Target, a bacterial toxin-antitoxin system protein of the TumE family: MLILKLLSDADFIVSYEVHDYRQWDRGFYYNIRIVFIDSSMLIAREYIDEPQRDYSFHWQNSDNKLLKRWDNAPHYRELMTFPYHMHMESWVIESMVVSLEDVLTQIEGILKDKKS

Starting antibody Fv: VH: DVQLQESGPSLVKPSQTLSLTCSVTGDSIEYNDWSWIRKFPGNRLEYMGYVLTIGHKDYNPSLKSRISITRDTSKNQYYLDLNSVTTEDTATYYCANWGLRYWGQGTLVTVSA VL: DIVLTQSPATLSVTPGNSVSLSCRASQSVSSYLHWYQQKSHESPRLLIKYASTRMSGIPSRFSGSGSGTDFTLSINSVETEDFGMYFCQQDYSSNLTFGGGTKLEIK

The two are predicted to dock like this:
């Protein structure tokens, strides 16, 4: 799995744990927990069953408090159809074009800016 | 050490809703993915469906009209509801993770008048 | 649905002998075929993933082989603890299915 090589080669990642992984003829699903050099953690989930793609990337600090989330998952879509005043436009737009590699690049930049 | 335990009634009457709870210890259900499976008399296993943490759910087509799988992360539990049961729904019900690595002990549910 | 046909339905064996259990898929499932053991009054136990990958803690006397439509679980030198039901399971399609099982019993 190409993603696991990317995680293993990154100097800002300490470790990762694959909780779930499945691949089939039209897609895949993974649920991976990634620990960074500052002890923060990303819980990365992506589901593809072509043409459908759903994902949730949840970044939290060592106290399990949310730092940032990139999400277009069905439970967010269910929530967005329910409350009118949720600020969904920026989340939805950001969510629809984000890959795990994009998320890792953003996190890398944040972590390395703290060192510089 | 993830552990799963099914609970609920052992006897349900036809046309009622079968409701089961899976209690999980050793990990949070908020960030893990979950399944229900049943075993009929005669040892036939049937995959019932799943819920992923990203909200995606899918059900066995034979059950799709009457099954619901939900969760409550504050209680670290997930649930099976099977509507309009018949005697053919008599089975041992198992909760498991989505990868089917960790299974509960199973709970026998009998559907009879 | 992808139908998994297991044979034989019952296999009687004297401990120490070796056996092979068959699983045949109604269409190709590539290598997405997994094997489970279920002893009486226990939950299923995953033995083999992806046709041939033995899970951690599973004795080396268990092995799996095959791809496509024909798969085999082999048990070299059966031990008394090995008696019970064996199921194959596919997740090549999103609608997961199990085989009908093979009962391994003492001869």
């Amino acid at each position: 799995m190409l993603i696991l090589k990317l995680l293993s080669d990154a100097d800002f990642i300490v470790s990762y744990e694959v909780h779930d992984y499945r691949q089939w003829d039209r897609g895949f699903y993974y649920n991976i927990r990634i620990v960074f050099i500052d002890s923060s953690m990303l819980i990365a989930r992506e589901y593809i069953d072509e043409p459908q793609r759903d994902y949730s990337f949840h970044w939290q600090n060592s106290d399990n408090k949310l730092l940032k989330r990139w999400d277009n998952a069905p439970h967010y879509r269910e929530l967005m159809t329910f409350p009118y005043h949720m600020h969904m436009e920026s989340w939805v737009i950001e969510s629809m074009v984000v890959s795990l590699e994009d998320v890792l690049t953003q996190i890398e930049g944040i972590l390395k800016d703290k060192k510089s | 050490d993830v552990q799963l335990q099914e609970s609920g009634p052992s006897l349900v009457k036809p046309s009622q809703t079968l409701s089961l709870t899976c209690s999980v210890t050793g990990d949070s259900i908020e960030y893990n993915d979950w399944s229900w499976i049943r075993k009929f008399p005669g040892n036939r296993l049937e995959y019932m469906g799943y819920v992923l943490t990203i909200g995606h759910k899918d059900y066995n087509p034979s059950l799709k009209s009457r099954i619901s799988i939900t969760r409550d992360t504050s209680k670290n539990q997930y649930y099976l509801d099977l509507n309009s049961v018949t005697t053919e729904d008599t089975a041992t019900y198992y909760c498991a993770n989505w990868g089917l690595r960790y299974w509960g002990q199973g709970t026998l549910v009998t559907v009879s008048a | 649905d992808i139908v998994l046909t297991q044979s034989p339905a019952t296999l009687s064996v004297t401990p120490g002998n070796s056996v092979s259990l068959s699983c045949r898929a109604s269409q190709s499932v590539s290598s997405y075929l997994h094997w489970y053991q279920q002893k009486s009054h226990e939950s299923p136990r995953l033995l083999i993933k992806y046709a041939s990958t033995r899970m951690s803690g599973i004795p080396s006397r268990f092995s799996g082989s095959g791809s496509g439509t024909d798969f085999t679980l082999s048990i070299n030198s059966v031990e008394t603890e090995d008696f019970g039901m064996y199921f194959c399971q596919q997740d090549y399609s999103s609608n997961l299915t199990f085989g009908g099982g093979t009962k391994l019993e003492i001869k």

The site is mostly beta strands, where target Y29, I43 and Y47 lie among charged residues such as D20, R22, R45 and D49. The heavy-chain loops cover most of it, while the light chain meets the stretch from target R22 to D25. Numbering runs sequentially along each chain, without an antibody scheme. All structures and outcomes here are computed, so they are plausible predictions that no measurement has verified.

## Variant 1

What follows from heavy-chain D to Y at position 27, Y to I at position 31 and G to M at position 55?

Prediction: The modelled interaction gets weaker. In CDR-H1 of the starting design, D27 forms a salt bridge with target R33, and Y31 rests against target I43 and H58. Removing that charge and ring may hurt, but the variant has no reliable placement, and the mutations cannot be judged separately.

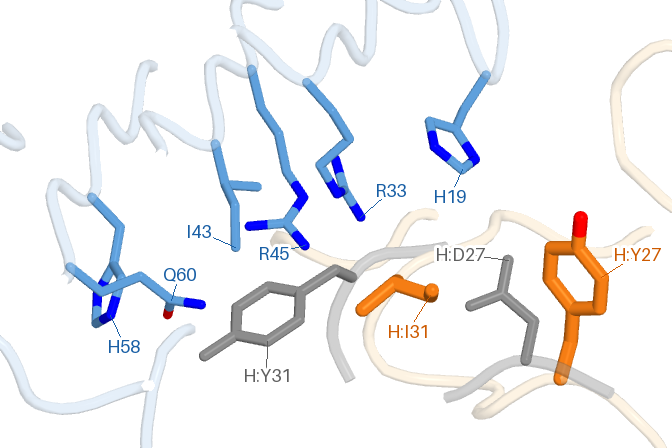
Heavy-chain Y to I at position 31 and D to Y at position 27, with old side chains gray, new ones orange and target residues, including R33, I43 and H58, blue. These views use one predicted model apiece and draw its polar contacts as dashes; the text goes by what most predictions agree on, which may be fewer bonds.

## Variant 2

Does light-chain V to I at position 29 matter?

Prediction: Modelled binding is about the same. Neither side chain at this CDR-L1 position keeps contact with the target, and the starting design remains the running best.

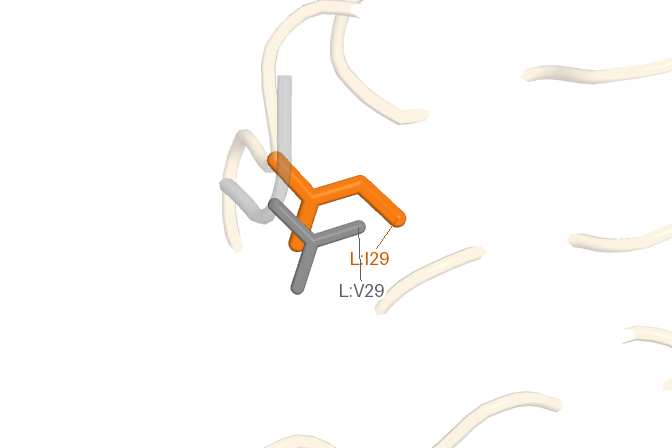
Light-chain V to I at position 29, with no target residue near enough to draw.

## Variant 3

How does heavy-chain E to L at position 30 fare?

Prediction: It is expected to impair binding. E30, in CDR-H1, only grazes target R45, and the variant cannot be placed with confidence, so the contacts leave the loss unexplained.

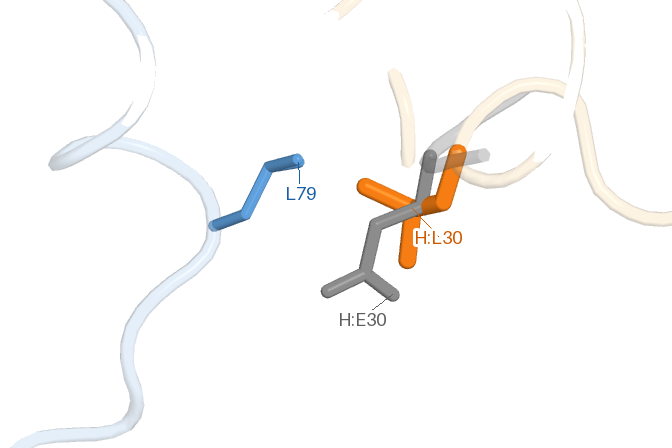
Heavy-chain E to L at position 30, with target L79.

## Variant 4

What does heavy-chain Y to D at position 31 do?

Prediction: The modelled interaction weakens, and no dependable pose emerges. A short, charged aspartate probably cannot replace the ring lying against target I43 and H58.

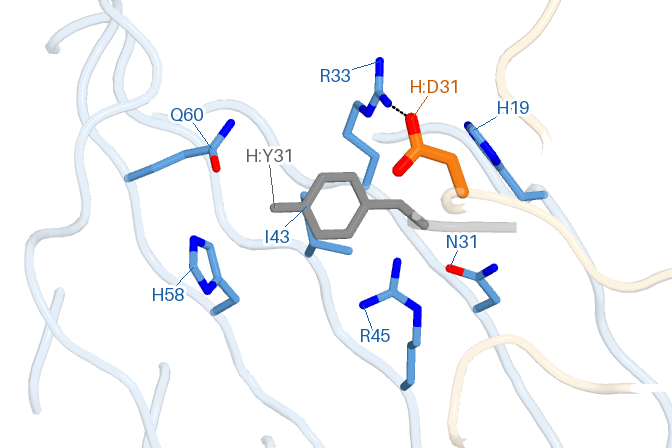
Heavy-chain Y to D at position 31, near target R33, I43 and H58.

## Variant 5

What if heavy-chain Y to W at position 31 and G to I at position 99 join light-chain D to K at position 91?

Prediction: Together they are predicted to impair binding. Light-chain D91, in CDR-L3, forms a salt bridge with target R22, which lysine could repel. Both heavy-chain mutations also add bulk. With the pose uncertain, any of them could be responsible.

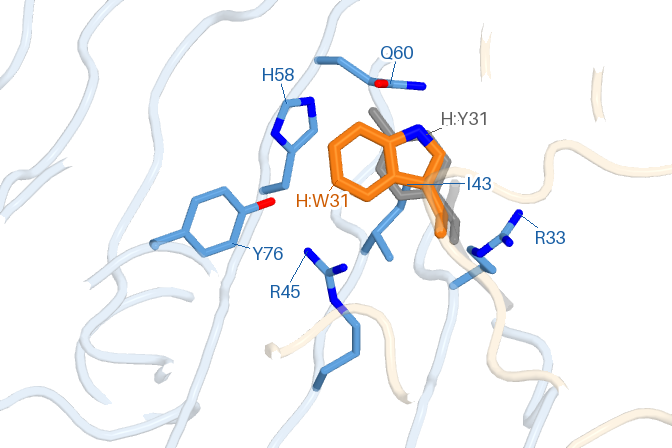
Heavy-chain Y to W at position 31, near target I43, R45 and H58.

## Variant 6

What comes of heavy-chain S to A at position 28, D to Q at position 33 and I to R at position 54?

Prediction: The computed interaction gets weaker. Heavy-chain S28 has no lasting contact, but D33 hydrogen-bonds to target Y29 and N31, and I54 in CDR-H2 nestles against target Y29, R45, Y47 and D54. Disturbed hydrogen bonds or an arginine beside target R45 could be to blame, though the new arrangement is unresolved.

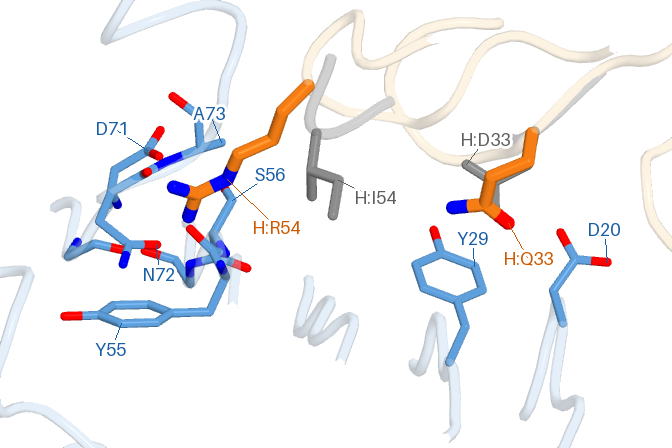
Heavy-chain I to R at position 54 and D to Q at position 33, overlaid on the earlier pose, with target residues including D20, Y29 and S56.

## Variant 7

What is the effect of heavy-chain T to S at position 53?

Prediction: The modelled interaction gets much stronger, and this becomes the running best. Serine keeps the CDR-H2 hydrogen bond to target R45 but gives up threonine's packing there, while heavy-chain I54 loses its packing against target D54. Dropping a methyl group may ease a tight fit, although the contacts alone do not explain so large a gain.

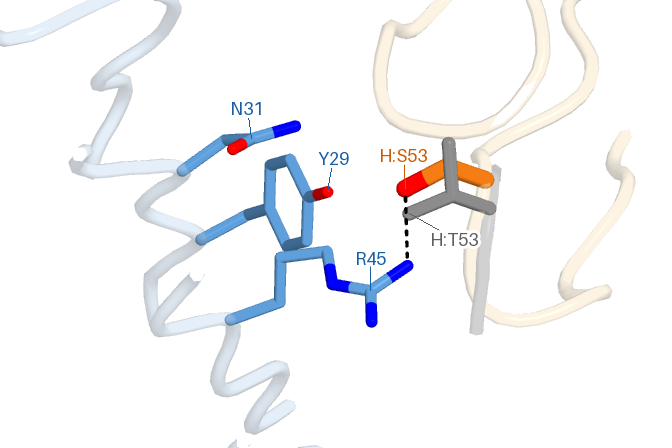
Heavy-chain T to S at position 53, with target Y29, N31 and R45.

## Variant 8

How does heavy-chain Y to G at position 31 compare with the running best?

Prediction: It is predicted to impair binding severely. The backbone still hydrogen-bonds to target N31 and R33, but the ring's contact with target I43 and R45 disappears. A new hydrogen bond from heavy-chain S53 to target Y29 does not compensate, suggesting that side-chain packing at position 31 matters greatly.

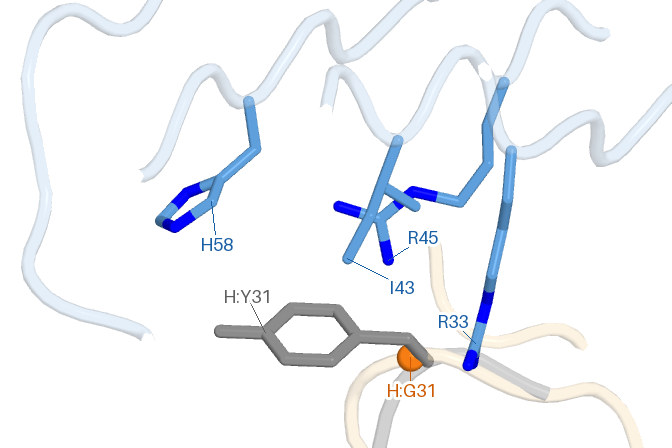
Heavy-chain Y to G at position 31, with target R33, I43, R45 and H58.

## Variant 9

What happens with light-chain Y to I at position 32, D to K at position 91 and S to P at position 94?

Prediction: The modelled interaction becomes weaker. Light-chain Y32 lies against target Q23 and hydrogen-bonds to it, and isoleucine does neither. Light-chain K91 only brushes target R22, where aspartate packs, and P94 stays peripheral. The lost ring and the reversed charge are both plausible causes.

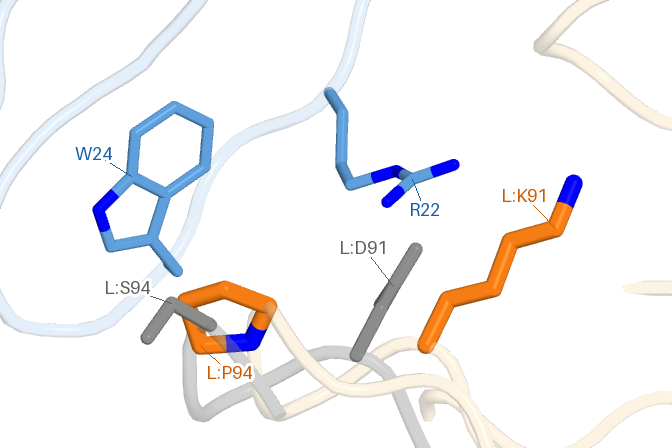
Light-chain D to K at position 91 and S to P at position 94, with target R22 and W24.

## Variant 10

How do heavy-chain H to I at position 56 and light-chain S to R at position 94 fare together?

Prediction: They are predicted to improve binding, and both enter the running best. Heavy-chain I56 loses histidine's hydrogen bond to target Y47 but packs against Y47 and D54. Where light-chain S94 hardly reaches the target, R94 lies against target W24, hydrogen-bonds to Y47 and forms a salt bridge with D49. These gains seem to outweigh the nearby positive charge of target R26, though neither mutation is tested alone.

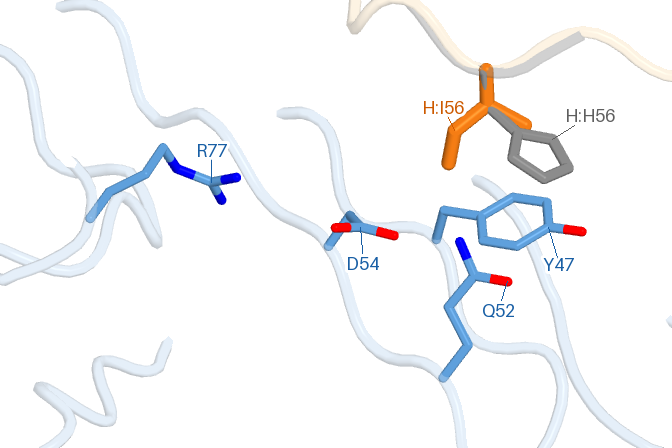
Heavy-chain H to I at position 56, near target Y47, Q52 and D54.

## Variant 11

What about heavy-chain S to D at position 53 with light-chain R to W at position 94?

Prediction: The modelled interaction gets far weaker, with no trustworthy pose. Tryptophan cannot keep the salt bridge to target D49, and aspartate may fit poorly where serine bonds to target R45, despite its complementary charge. Their shares of the loss are unknown.

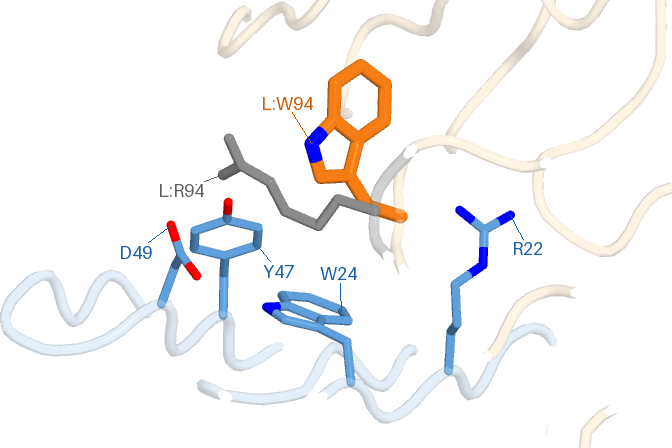
Light-chain R to W at position 94, overlaid on the earlier pose, with target R22, W24, Y47 and D49.

## Variant 12

What results from heavy-chain Y to K at position 31 and light-chain L to G at position 96?

Prediction: The pair is expected to impair binding greatly. Lysine retains the backbone hydrogen bonds and contact with target I43 but loses target H58, while glycine nearly erases leucine's contact with target R22. New hydrogen bonds elsewhere apparently cannot make up for the missing packing.

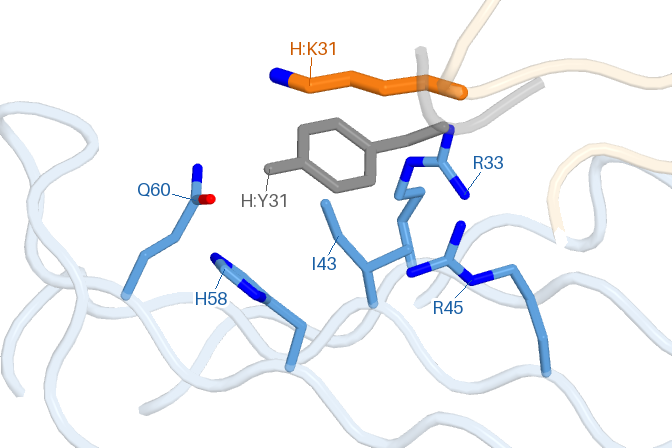
Heavy-chain Y to K at position 31, near target R33, I43 and H58.

## Variant 13

Do heavy-chain W to F at position 98 and G to V at position 99 shift the balance?

Prediction: The modelled interaction is essentially unchanged, and the running best stands. In CDR-H3, phenylalanine covers target D20, R22 and Y29 as tryptophan does. Backbone hydrogen bonds to target R22 and D20 vanish, perhaps offset by heavy-chain V99 and D33 settling against D20.

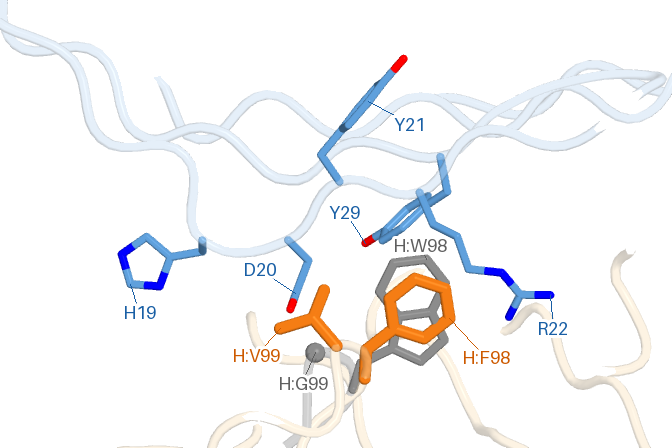
Heavy-chain W to F at position 98 and G to V at position 99, near target D20, R22 and Y29.

## Variant 14

How does the design respond to heavy-chain D to A at position 33?

Prediction: The computed interaction weakens sharply, and the pose becomes uncertain. Alanine removes a negative charge close to target D20, but also the side chain that hydrogen-bonds to target Y29 and N31. Those bonds probably matter more than the repulsion.

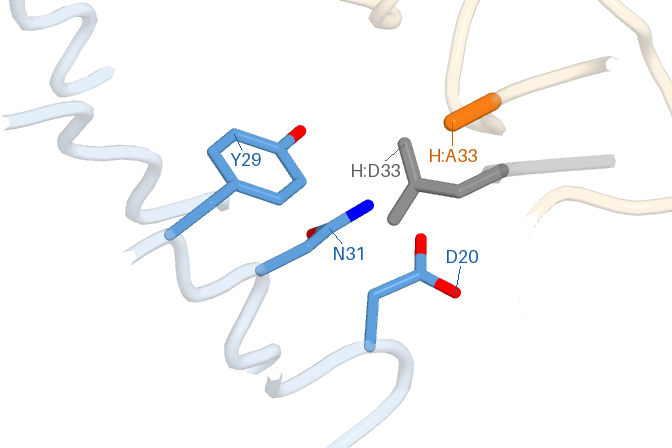
Heavy-chain D to A at position 33, with target D20, Y29 and N31.

## Variant 15

What follows from heavy-chain Y to F at position 31 and W to F at position 98, plus light-chain D to E at position 91?

Prediction: They are predicted to improve binding, and all are carried forward. Heavy-chain F31 keeps tyrosine's contacts and adds packing against target R45. Heavy-chain F98 preserves tryptophan's contacts, and light-chain E91 maintains the salt bridge to target R22. Elsewhere, light-chain Y92 gains packing and a backbone hydrogen bond with target D25, while heavy-chain I54 leaves target Y29. These conservative mutations may refine the fit, but none can be credited alone.

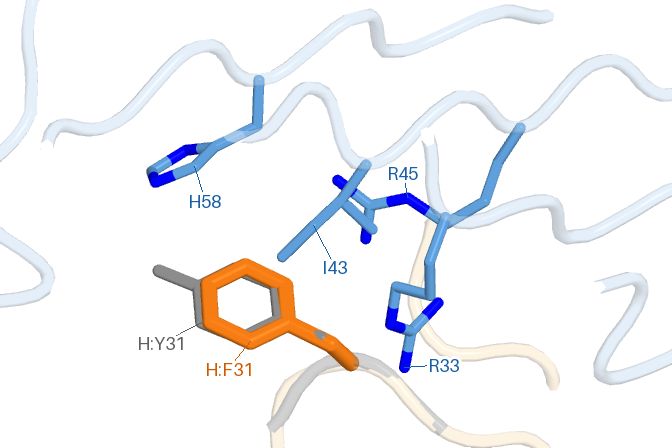
Heavy-chain Y to F at position 31, with target R33, I43, R45 and H58.

## What the target favors

Variant 15 is the overall best, with a modelled interaction far stronger than at the start. It carries heavy-chain F31, S53, I56 and F98 and light-chain E91 and R94.

Final sequence: VH: DVQLQESGPSLVKPSQTLSLTCSVTGDSIEFNDWSWIRKFPGNRLEYMGYVLSIGIKDYNPSLKSRISITRDTSKNQYYLDLNSVTTEDTATYYCANFGLRYWGQGTLVTVSA VL: DIVLTQSPATLSVTPGNSVSLSCRASQSVSSYLHWYQQKSHESPRLLIKYASTRMSGIPSRFSGSGSGTDFTLSINSVETEDFGMYFCQQEYSRNLTFGGGTKLEIK

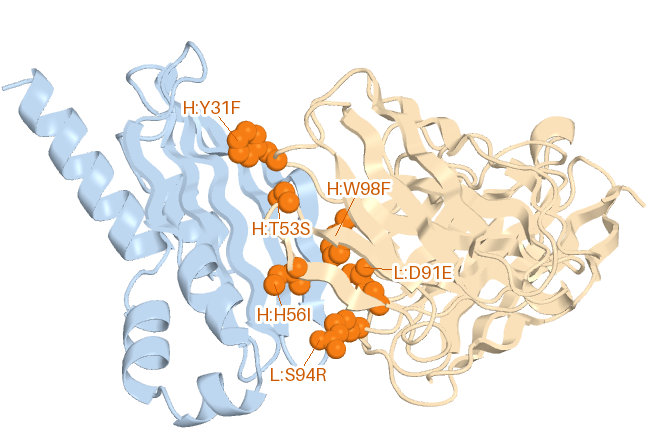
The whole final complex, with the target pale blue, the binder pale orange and side chains that differ from the start as orange spheres.

On the heavy chain, the predictions favor a phenylalanine or tyrosine ring at position 31 against target I43 and H58, aspartate at 33 to bond with target Y29 and N31, and a small serine at 53 beside target R45. The best design also has hydrophobic side chains at heavy-chain 52, 54 and 56 around target Y47, and an aromatic ring at 98 against target R22 and Y29.

On the light chain, where the evidence comes from combined mutations, they favor tyrosine at 32 for target Q23, an acid at 91 and leucine at 96 for target R22, and arginine at 94 for target W24, Y47 and D49.

They argue against glycine or a charged residue at heavy-chain 31, leucine at heavy-chain 30 and alanine at heavy-chain 33. Less certainly, they also disfavor aspartate at heavy-chain 53, lysine at light-chain 91 and tryptophan at light-chain 94.